User: The target is the Fe-S protein assembly co-chaperone HscB from Candidatus Neoehrlichia lotoris.

Target sequence: MSENYFSLLQLNICFSIDLKLLEQNYITIQRAYHPDCFSSQSDKKLALEYISKINKAYQVLKSPLSRAEYILQLKNIKLSSYDDQCIIKEVFQVQESSTNLHNEILACIQNIENFFSKNDLYEAAKQTNKLKYLSKGKTYAAH

Starting minibinder: MTAQELTNEFRRLLERYGPEEAERRLLEILRRVAREAGPGDIETMRELARARIAREHILRSLQ

A model of the two together, with the target as the first chain:
């Protein structure tokens, strides 16, 4: 079994993860690989390469959108195959109607969690695309 | 386990199984040790870090 972002951070592959554990593992691993813990320059270089992988893994797993996209990638699900014109229209309606965008994002995340728990990768992919479009509005307003 | 013990185990695995299988087996050991130590055990994580880097040096020397 090759390493993936979840295993690098000592987690099982799952959409529903303990974010406090993720952060604690991240901090502990970062401290363990600090270049000052190694004497040779070649060891320091390898430690920094590993830290770079850990930083990327943390960034991807910390956010629900990128975490869902990553899980679907691991399962060979191409999100572009699940773009649905109905989803795009639904997102546009939410943004135009002044509906609470924040609550729509939270509901979408809950739907993703529910579909992953049922192993319904089809519906999980559709909801992940919806979250992606909803988050583009949030990105312009706040990151 | 100490980094030296883990490194010695990796050398034994290399001799018995060859590099690809030895690496797979070492990574399984490292994951088990980390899980048993629990979150926040910095001393154990430092030993695992040293073992992982030693493994990389050994693999590169095999070329």

How does this design sit?

Expert: All structures and outcomes here are computed, not measured. The binder's third helix lies along the target, with its Ile53 nestled among target Tyr33, Phe38, Asp43, Leu46 and Ala47. Binder Leu27, in helix 2, reaches target Glu3.

User: What do the binder mutations Arg46→Leu, Leu48→Met, Arg50→Leu and Arg52→Phe do together?

Expert: All lie in helix 3. Arg46 rests on target Ala32 near the like-charged target Arg31, Leu48 has no stable partner, and Arg50 grazes target Cys37 and Phe38. Arg52 salt-bridges target Glu3 and hydrogen-bonds to target Tyr33. Computed binding goes down sharply, and no reliable pose emerges. Removing so much positive charge may matter, but no single mutation can be blamed.

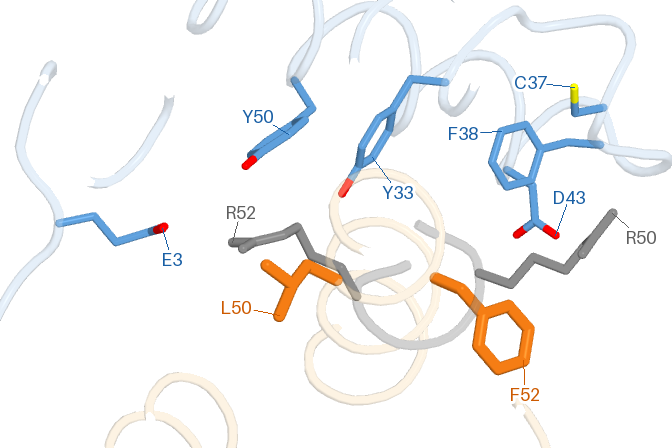
Arg52→Phe and Arg50→Leu are overlaid on the earlier pose near target Glu3, Tyr33 and Phe38, with old side chains gray, new ones orange and target residues blue. These views use one predicted model apiece and draw its polar contacts as dashes; the description keeps to bonds found in a majority of the models.

User: And Pro39→Val?

Expert: This loop proline leans on target Leu21. Computed binding goes far down, leaving the binder's placement uncertain. Proline's rigidity may help shape the turn into helix 3.

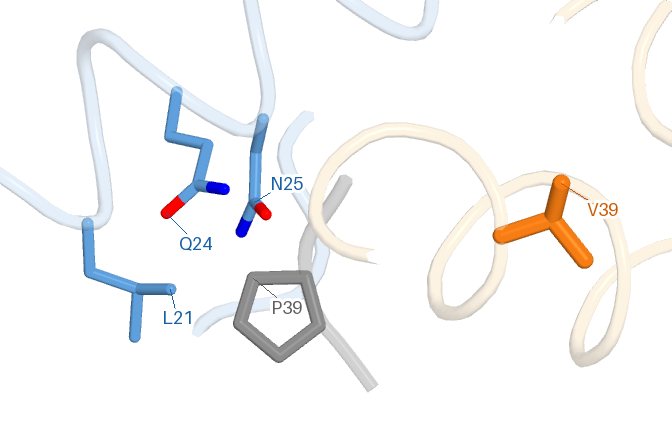
Pro39→Val is overlaid on the earlier pose beside target Leu21, Gln24 and Asn25.

User: What about Pro39→Asp, Leu48→Ile, Arg52→Glu and Arg60→Gln?

Expert: Pro39 meets target Leu21, Leu48 lacks a partner, Arg52 holds target Glu3 and Tyr33, and Arg60 salt-bridges target Glu49. Computed binding goes down steeply. The pose shifts, both salt bridges vanish, and Glu52 rests on target Tyr33, while the other new residues only skim the surface. Charge loss or the altered loop could be responsible.

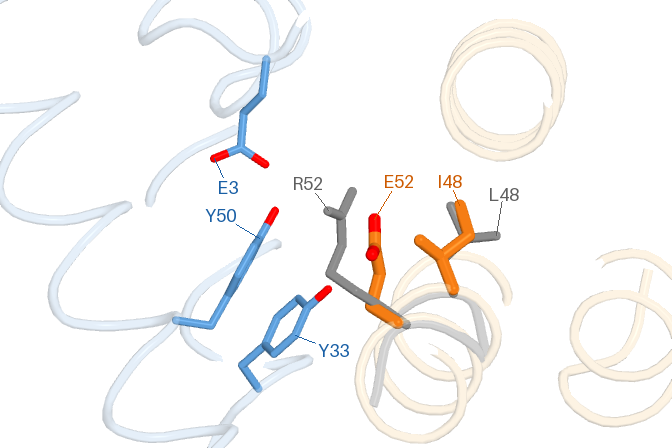
Arg52→Glu and Leu48→Ile appear with target Glu3, Tyr33 and Tyr50.

User: How does Ile42→Asp fare?

Expert: Early in helix 3, Ile42 lies against target Thr28, Arg31 and Ala32. Computed binding holds about level, so the starting design remains the current lead. Aspartate forms a salt bridge with target Arg31, which perhaps just repays the lost packing.

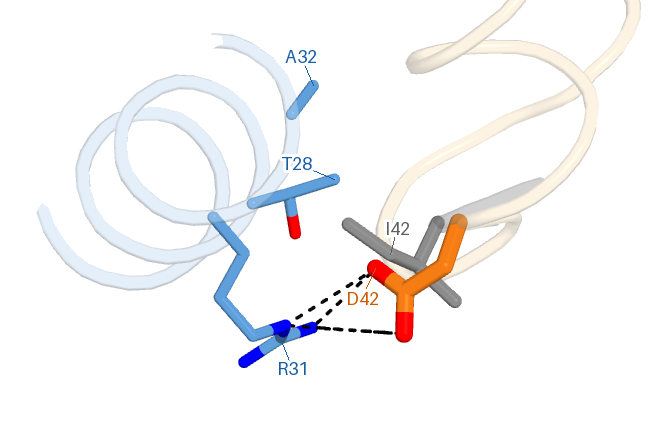
Ile42→Asp is shown with target Thr28, Arg31 and Ala32.

User: What happens with Ala49→Glu?

Expert: This helix 3 alanine tucks against target Ala32 and Tyr33. The mutation sends computed binding far down, with no dependable pose. A long, charged side chain probably cannot fit where the methyl group sits.

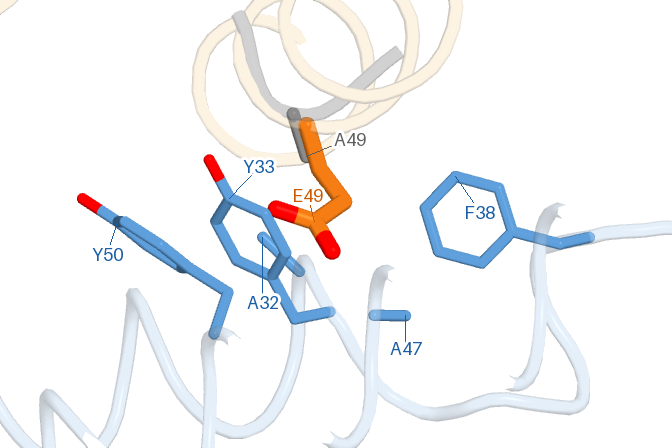
Ala49→Glu is overlaid on the earlier pose near target Ala32, Tyr33 and Phe38.

User: And Met45→Gln?

Expert: Met45, in helix 3, touches target Gln10 and Thr28. Computed binding goes up, making this variant the current lead. Glutamine keeps the Thr28 contact and hydrogen-bonds to Gln10, although binder Arg52 loses its bond to target Tyr33. The amide may suit these polar neighbors better than methionine does.

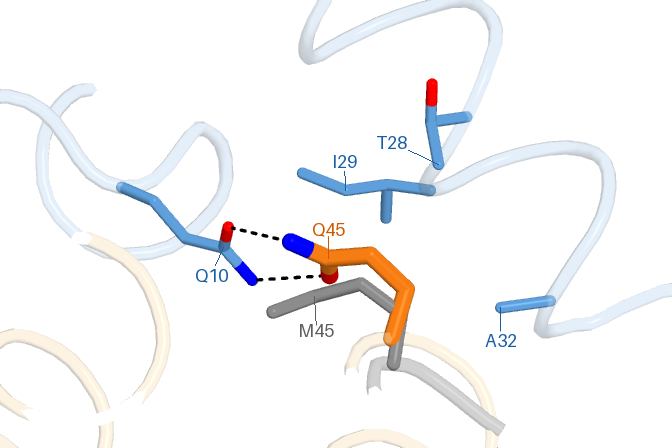
Met45→Gln appears with target Gln10, Thr28 and Ile29.

User: What does Arg60→Gln do alone?

Expert: Near the end of helix 3, Arg60 pairs with target Glu49. Computed binding hardly moves, and arginine stays. Glutamine merely brushes target Leu46, suggesting that the salt bridge adds little, as is common for exposed charge pairs.

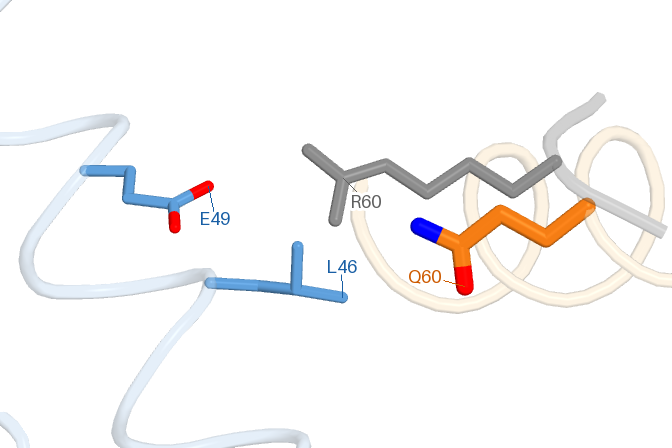
Arg60→Gln is drawn beside target Leu46 and Glu49.

User: How about Gln45→Phe?

Expert: Gln45 bonds to target Gln10 and touches target Thr28. Computed binding is about the same, so glutamine is retained. The ring lies on target Thr28 and Ile29, and the backbone of binder Pro39 gains a hydrogen bond to that threonine. These contacts may offset the lost bond.

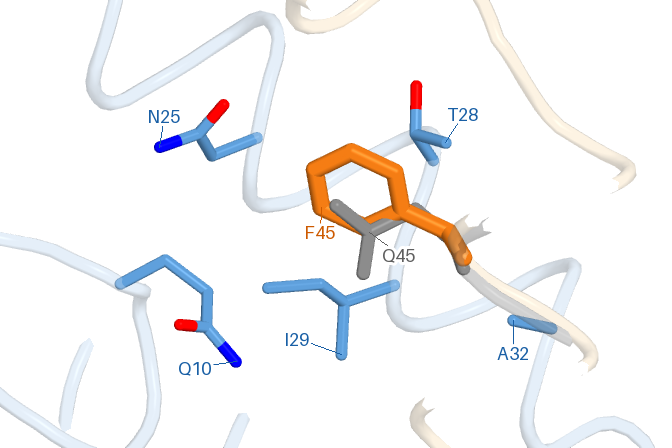
Gln45→Phe is shown with target Gln10, Thr28 and Ile29.

User: What follows from Glu23→Gly, Leu27→Val, Ala34→Glu and Glu56→Asn?

Expert: In helix 2, Glu23, Leu27 and Ala34 touch target Met1, Glu3 and Gln10 respectively, while Glu56 in helix 3 meets target Leu46. Computed binding goes down heavily. Glu34 still reaches Gln10, but Gly23 loses contact, Val27 and Asn56 scarcely reach the target, and binder Arg55 loses a hydrogen bond to target Tyr50. Thinner packing and a helix loosened by glycine are plausible causes, though neither is isolated.

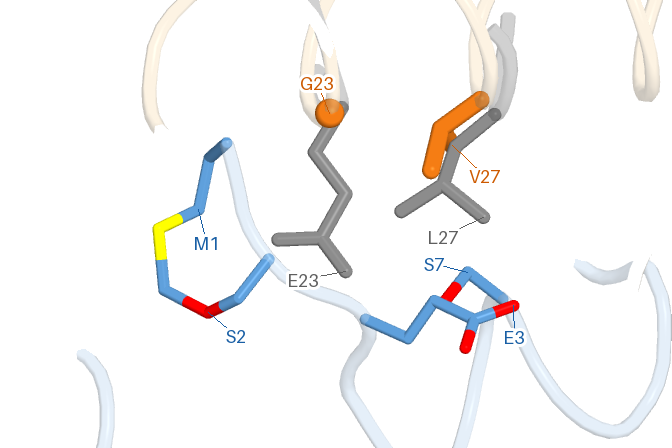
Leu27→Val and Glu23→Gly appear near target Met1, Glu3 and Ser7.

User: And the binder's Arg31→Phe?

Expert: This helix 2 arginine hydrogen-bonds to target Asn12. With phenylalanine, computed binding goes up, and the variant becomes the current lead. The ring settles against target Met1, Gln10, Leu11 and Asn12. Binder Arg24 gains a backbone-to-backbone hydrogen bond with Met1, binder Glu28 also meets Met1, and binder Arg52 regains its bond to target Tyr33. A broad nonpolar face likely seats helix 2 more snugly.

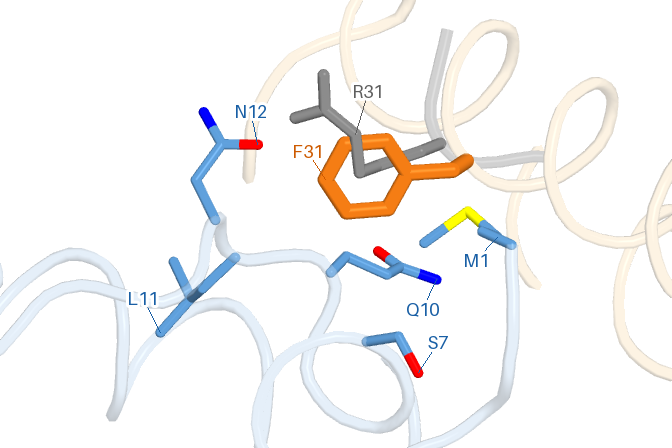
Arg31→Phe is shown among target Met1, Gln10, Leu11 and Asn12.

User: What about Leu27→Thr?

Expert: Leu27 now lies against target Met1 and Glu3. Computed binding is essentially unchanged, and leucine stays. Threonine touches the same residues, so this spot seems to tolerate a smaller, polar side chain.

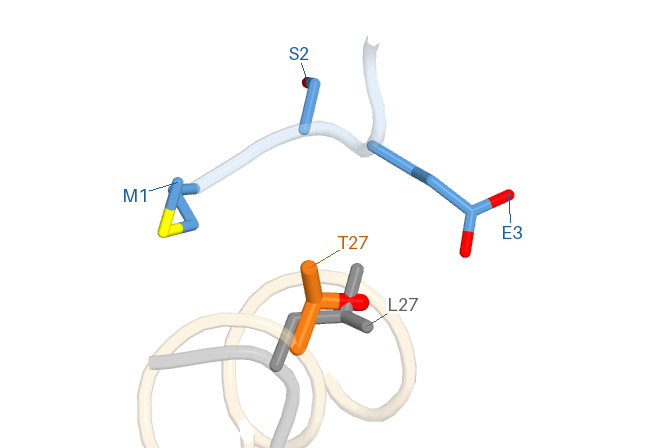
Leu27→Thr appears beside target Met1, Ser2 and Glu3.

User: What does Ala34→Pro do?

Expert: Ala34 sits against target Gln10. Computed binding goes down sharply, and the binder cannot be placed with confidence. Proline lacks the backbone hydrogen needed for helical bonding, so it probably distorts helix 2.

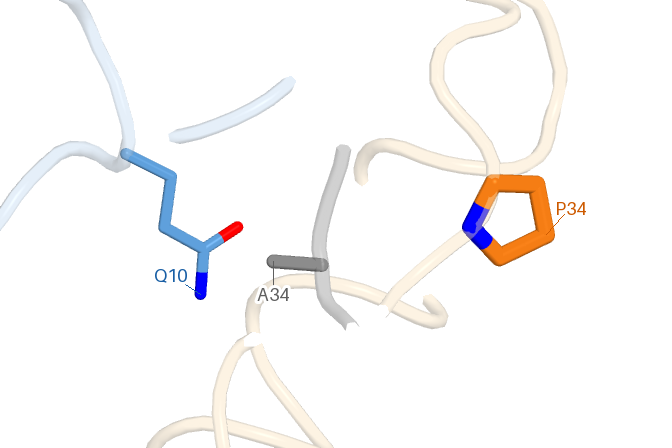
Ala34→Pro is overlaid on the earlier pose beside target Gln10.

User: How does Arg50→His compare?

Expert: Arg50 just grazes target Phe38. Computed binding stays roughly level, so the mutation is not kept. Histidine rests on Phe38 and hydrogen-bonds to the backbone of target Cys37, while binder Arg35 bonds to the backbone of target Gln10. The contacts do not explain the absence of a gain.

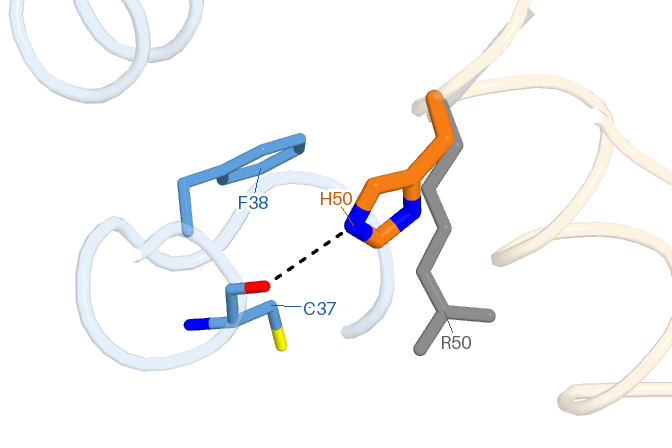
Arg50→His is drawn with target Cys37 and Phe38.

User: And Leu27→Phe?

Expert: The leucine contacts target Met1 and Glu3. There is little change in computed binding, and the current lead stands. Phenylalanine touches only Glu3, so extra bulk apparently offers nothing here.

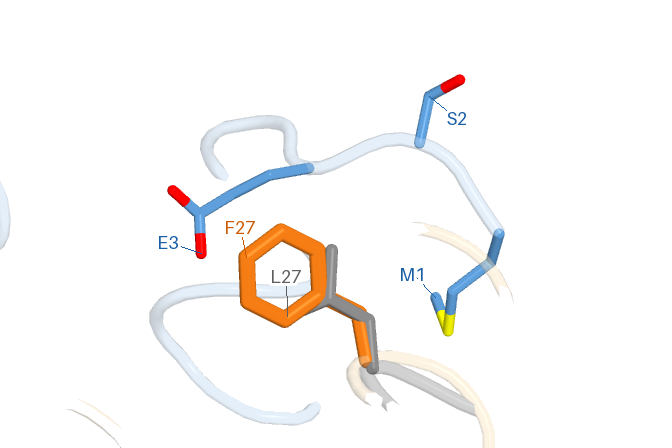
Leu27→Phe is shown near target Met1, Ser2 and Glu3.

User: What about Leu27→His, Arg35→Gln, Thr44→Val and Arg52→Val?

Expert: In helix 2, Leu27 meets target Met1 and Glu3, and Arg35 brushes target Asn12. In helix 3, Thr44 has no lasting contact, while Arg52 bonds to target Glu3 and Tyr33. Computed binding goes up, and all four enter the current lead. His27 keeps leucine's partners and adds a hydrogen bond to target Ser7, and Gln35 bonds to the backbone of target Gln10. Val52 lies against target Tyr33 and Tyr50, while Val44 stays off the interface. The new bonds and nonpolar packing may outweigh the lost salt bridge, but the credit belongs to the set.

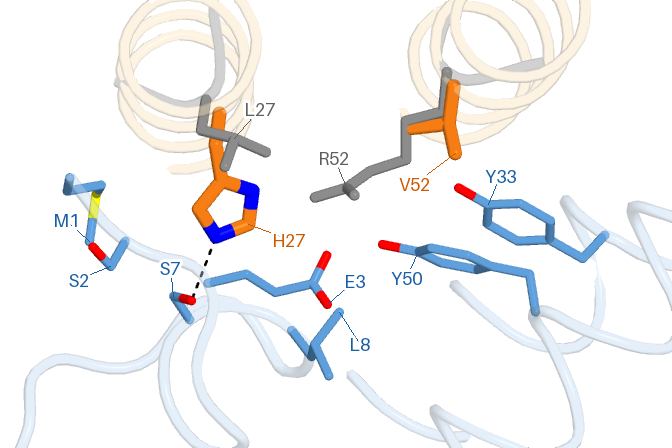
Leu27→His and Arg52→Val appear with target Glu3, Ser7, Tyr33 and Tyr50.

User: What happens with Glu28→Gln?

Expert: Glu28, in helix 2, leans on target Met1. Computed binding holds steady, and glutamate remains. Glutamine makes the same contact, which suggests that the charge matters little.

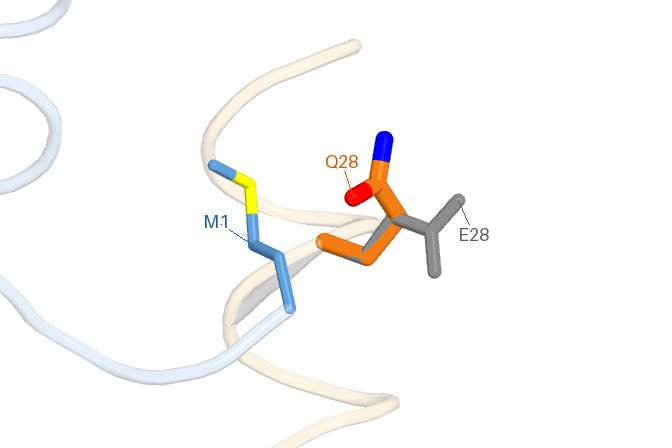
Glu28→Gln is drawn beside target Met1.

User: And Ile53→Thr?

Expert: Ile53 sits among target Tyr33, Phe38, Asp43, Leu46 and Ala47. Computed binding goes down by a wide margin. Threonine no longer reaches Tyr33 or Ala47, binder Val52 also loses Tyr33, and binder Arg24 lets go of target Met1. A smaller, polar residue probably underfills this largely hydrophobic pocket and unsettles both helices.

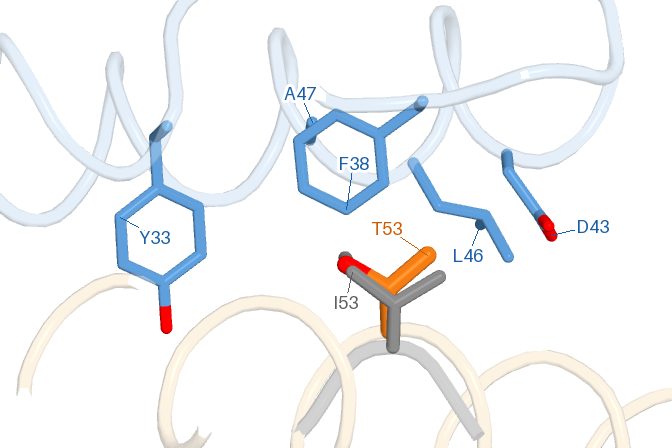
Ile53→Thr is shown among target Tyr33, Phe38, Leu46 and Ala47.

User: Which design is best overall?

Expert: It carries Leu27→His, Arg31→Phe, Arg35→Gln, Thr44→Val, Met45→Gln and Arg52→Val. Its computed binding is far above that of the starting design, and its interface is predicted with confidence.

Final sequence: MTAQELTNEFRRLLERYGPEEAERRLHEILFRVAQEAGPGDIEVQRELARAVIAREHILRSLQ

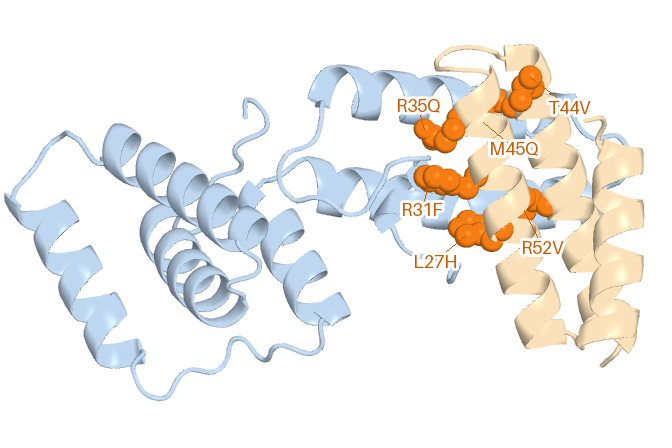
The whole final complex shows the target in pale blue and the binder in pale orange, with side chains that differ from the start as orange spheres.

User: What does this target want from a binder?

Expert: The predictions favor contact through two helices. On helix 3, they favor hydrophobic Ile53 in the pocket around target Tyr33, Phe38 and Leu46, with small Ala49 beside it. Binder position 45 does about equally well with glutamine bonding to target Gln10 or phenylalanine against target Thr28 and Ile29. On helix 2, they favor aromatic Phe31 against target Met1, Gln10 and Leu11. Hydrogen-bonding His27 and Gln35 and nonpolar Val52 are supported only as a group, together with Val44.

Extra contacts do not always raise computed binding, and salt bridges from binder positions 42 and 60 bring no clear advantage. The predictions argue against shrinking Ile53 to a polar residue, putting a large charged side chain at position 49, introducing proline into helix 2, or replacing the loop's Pro39.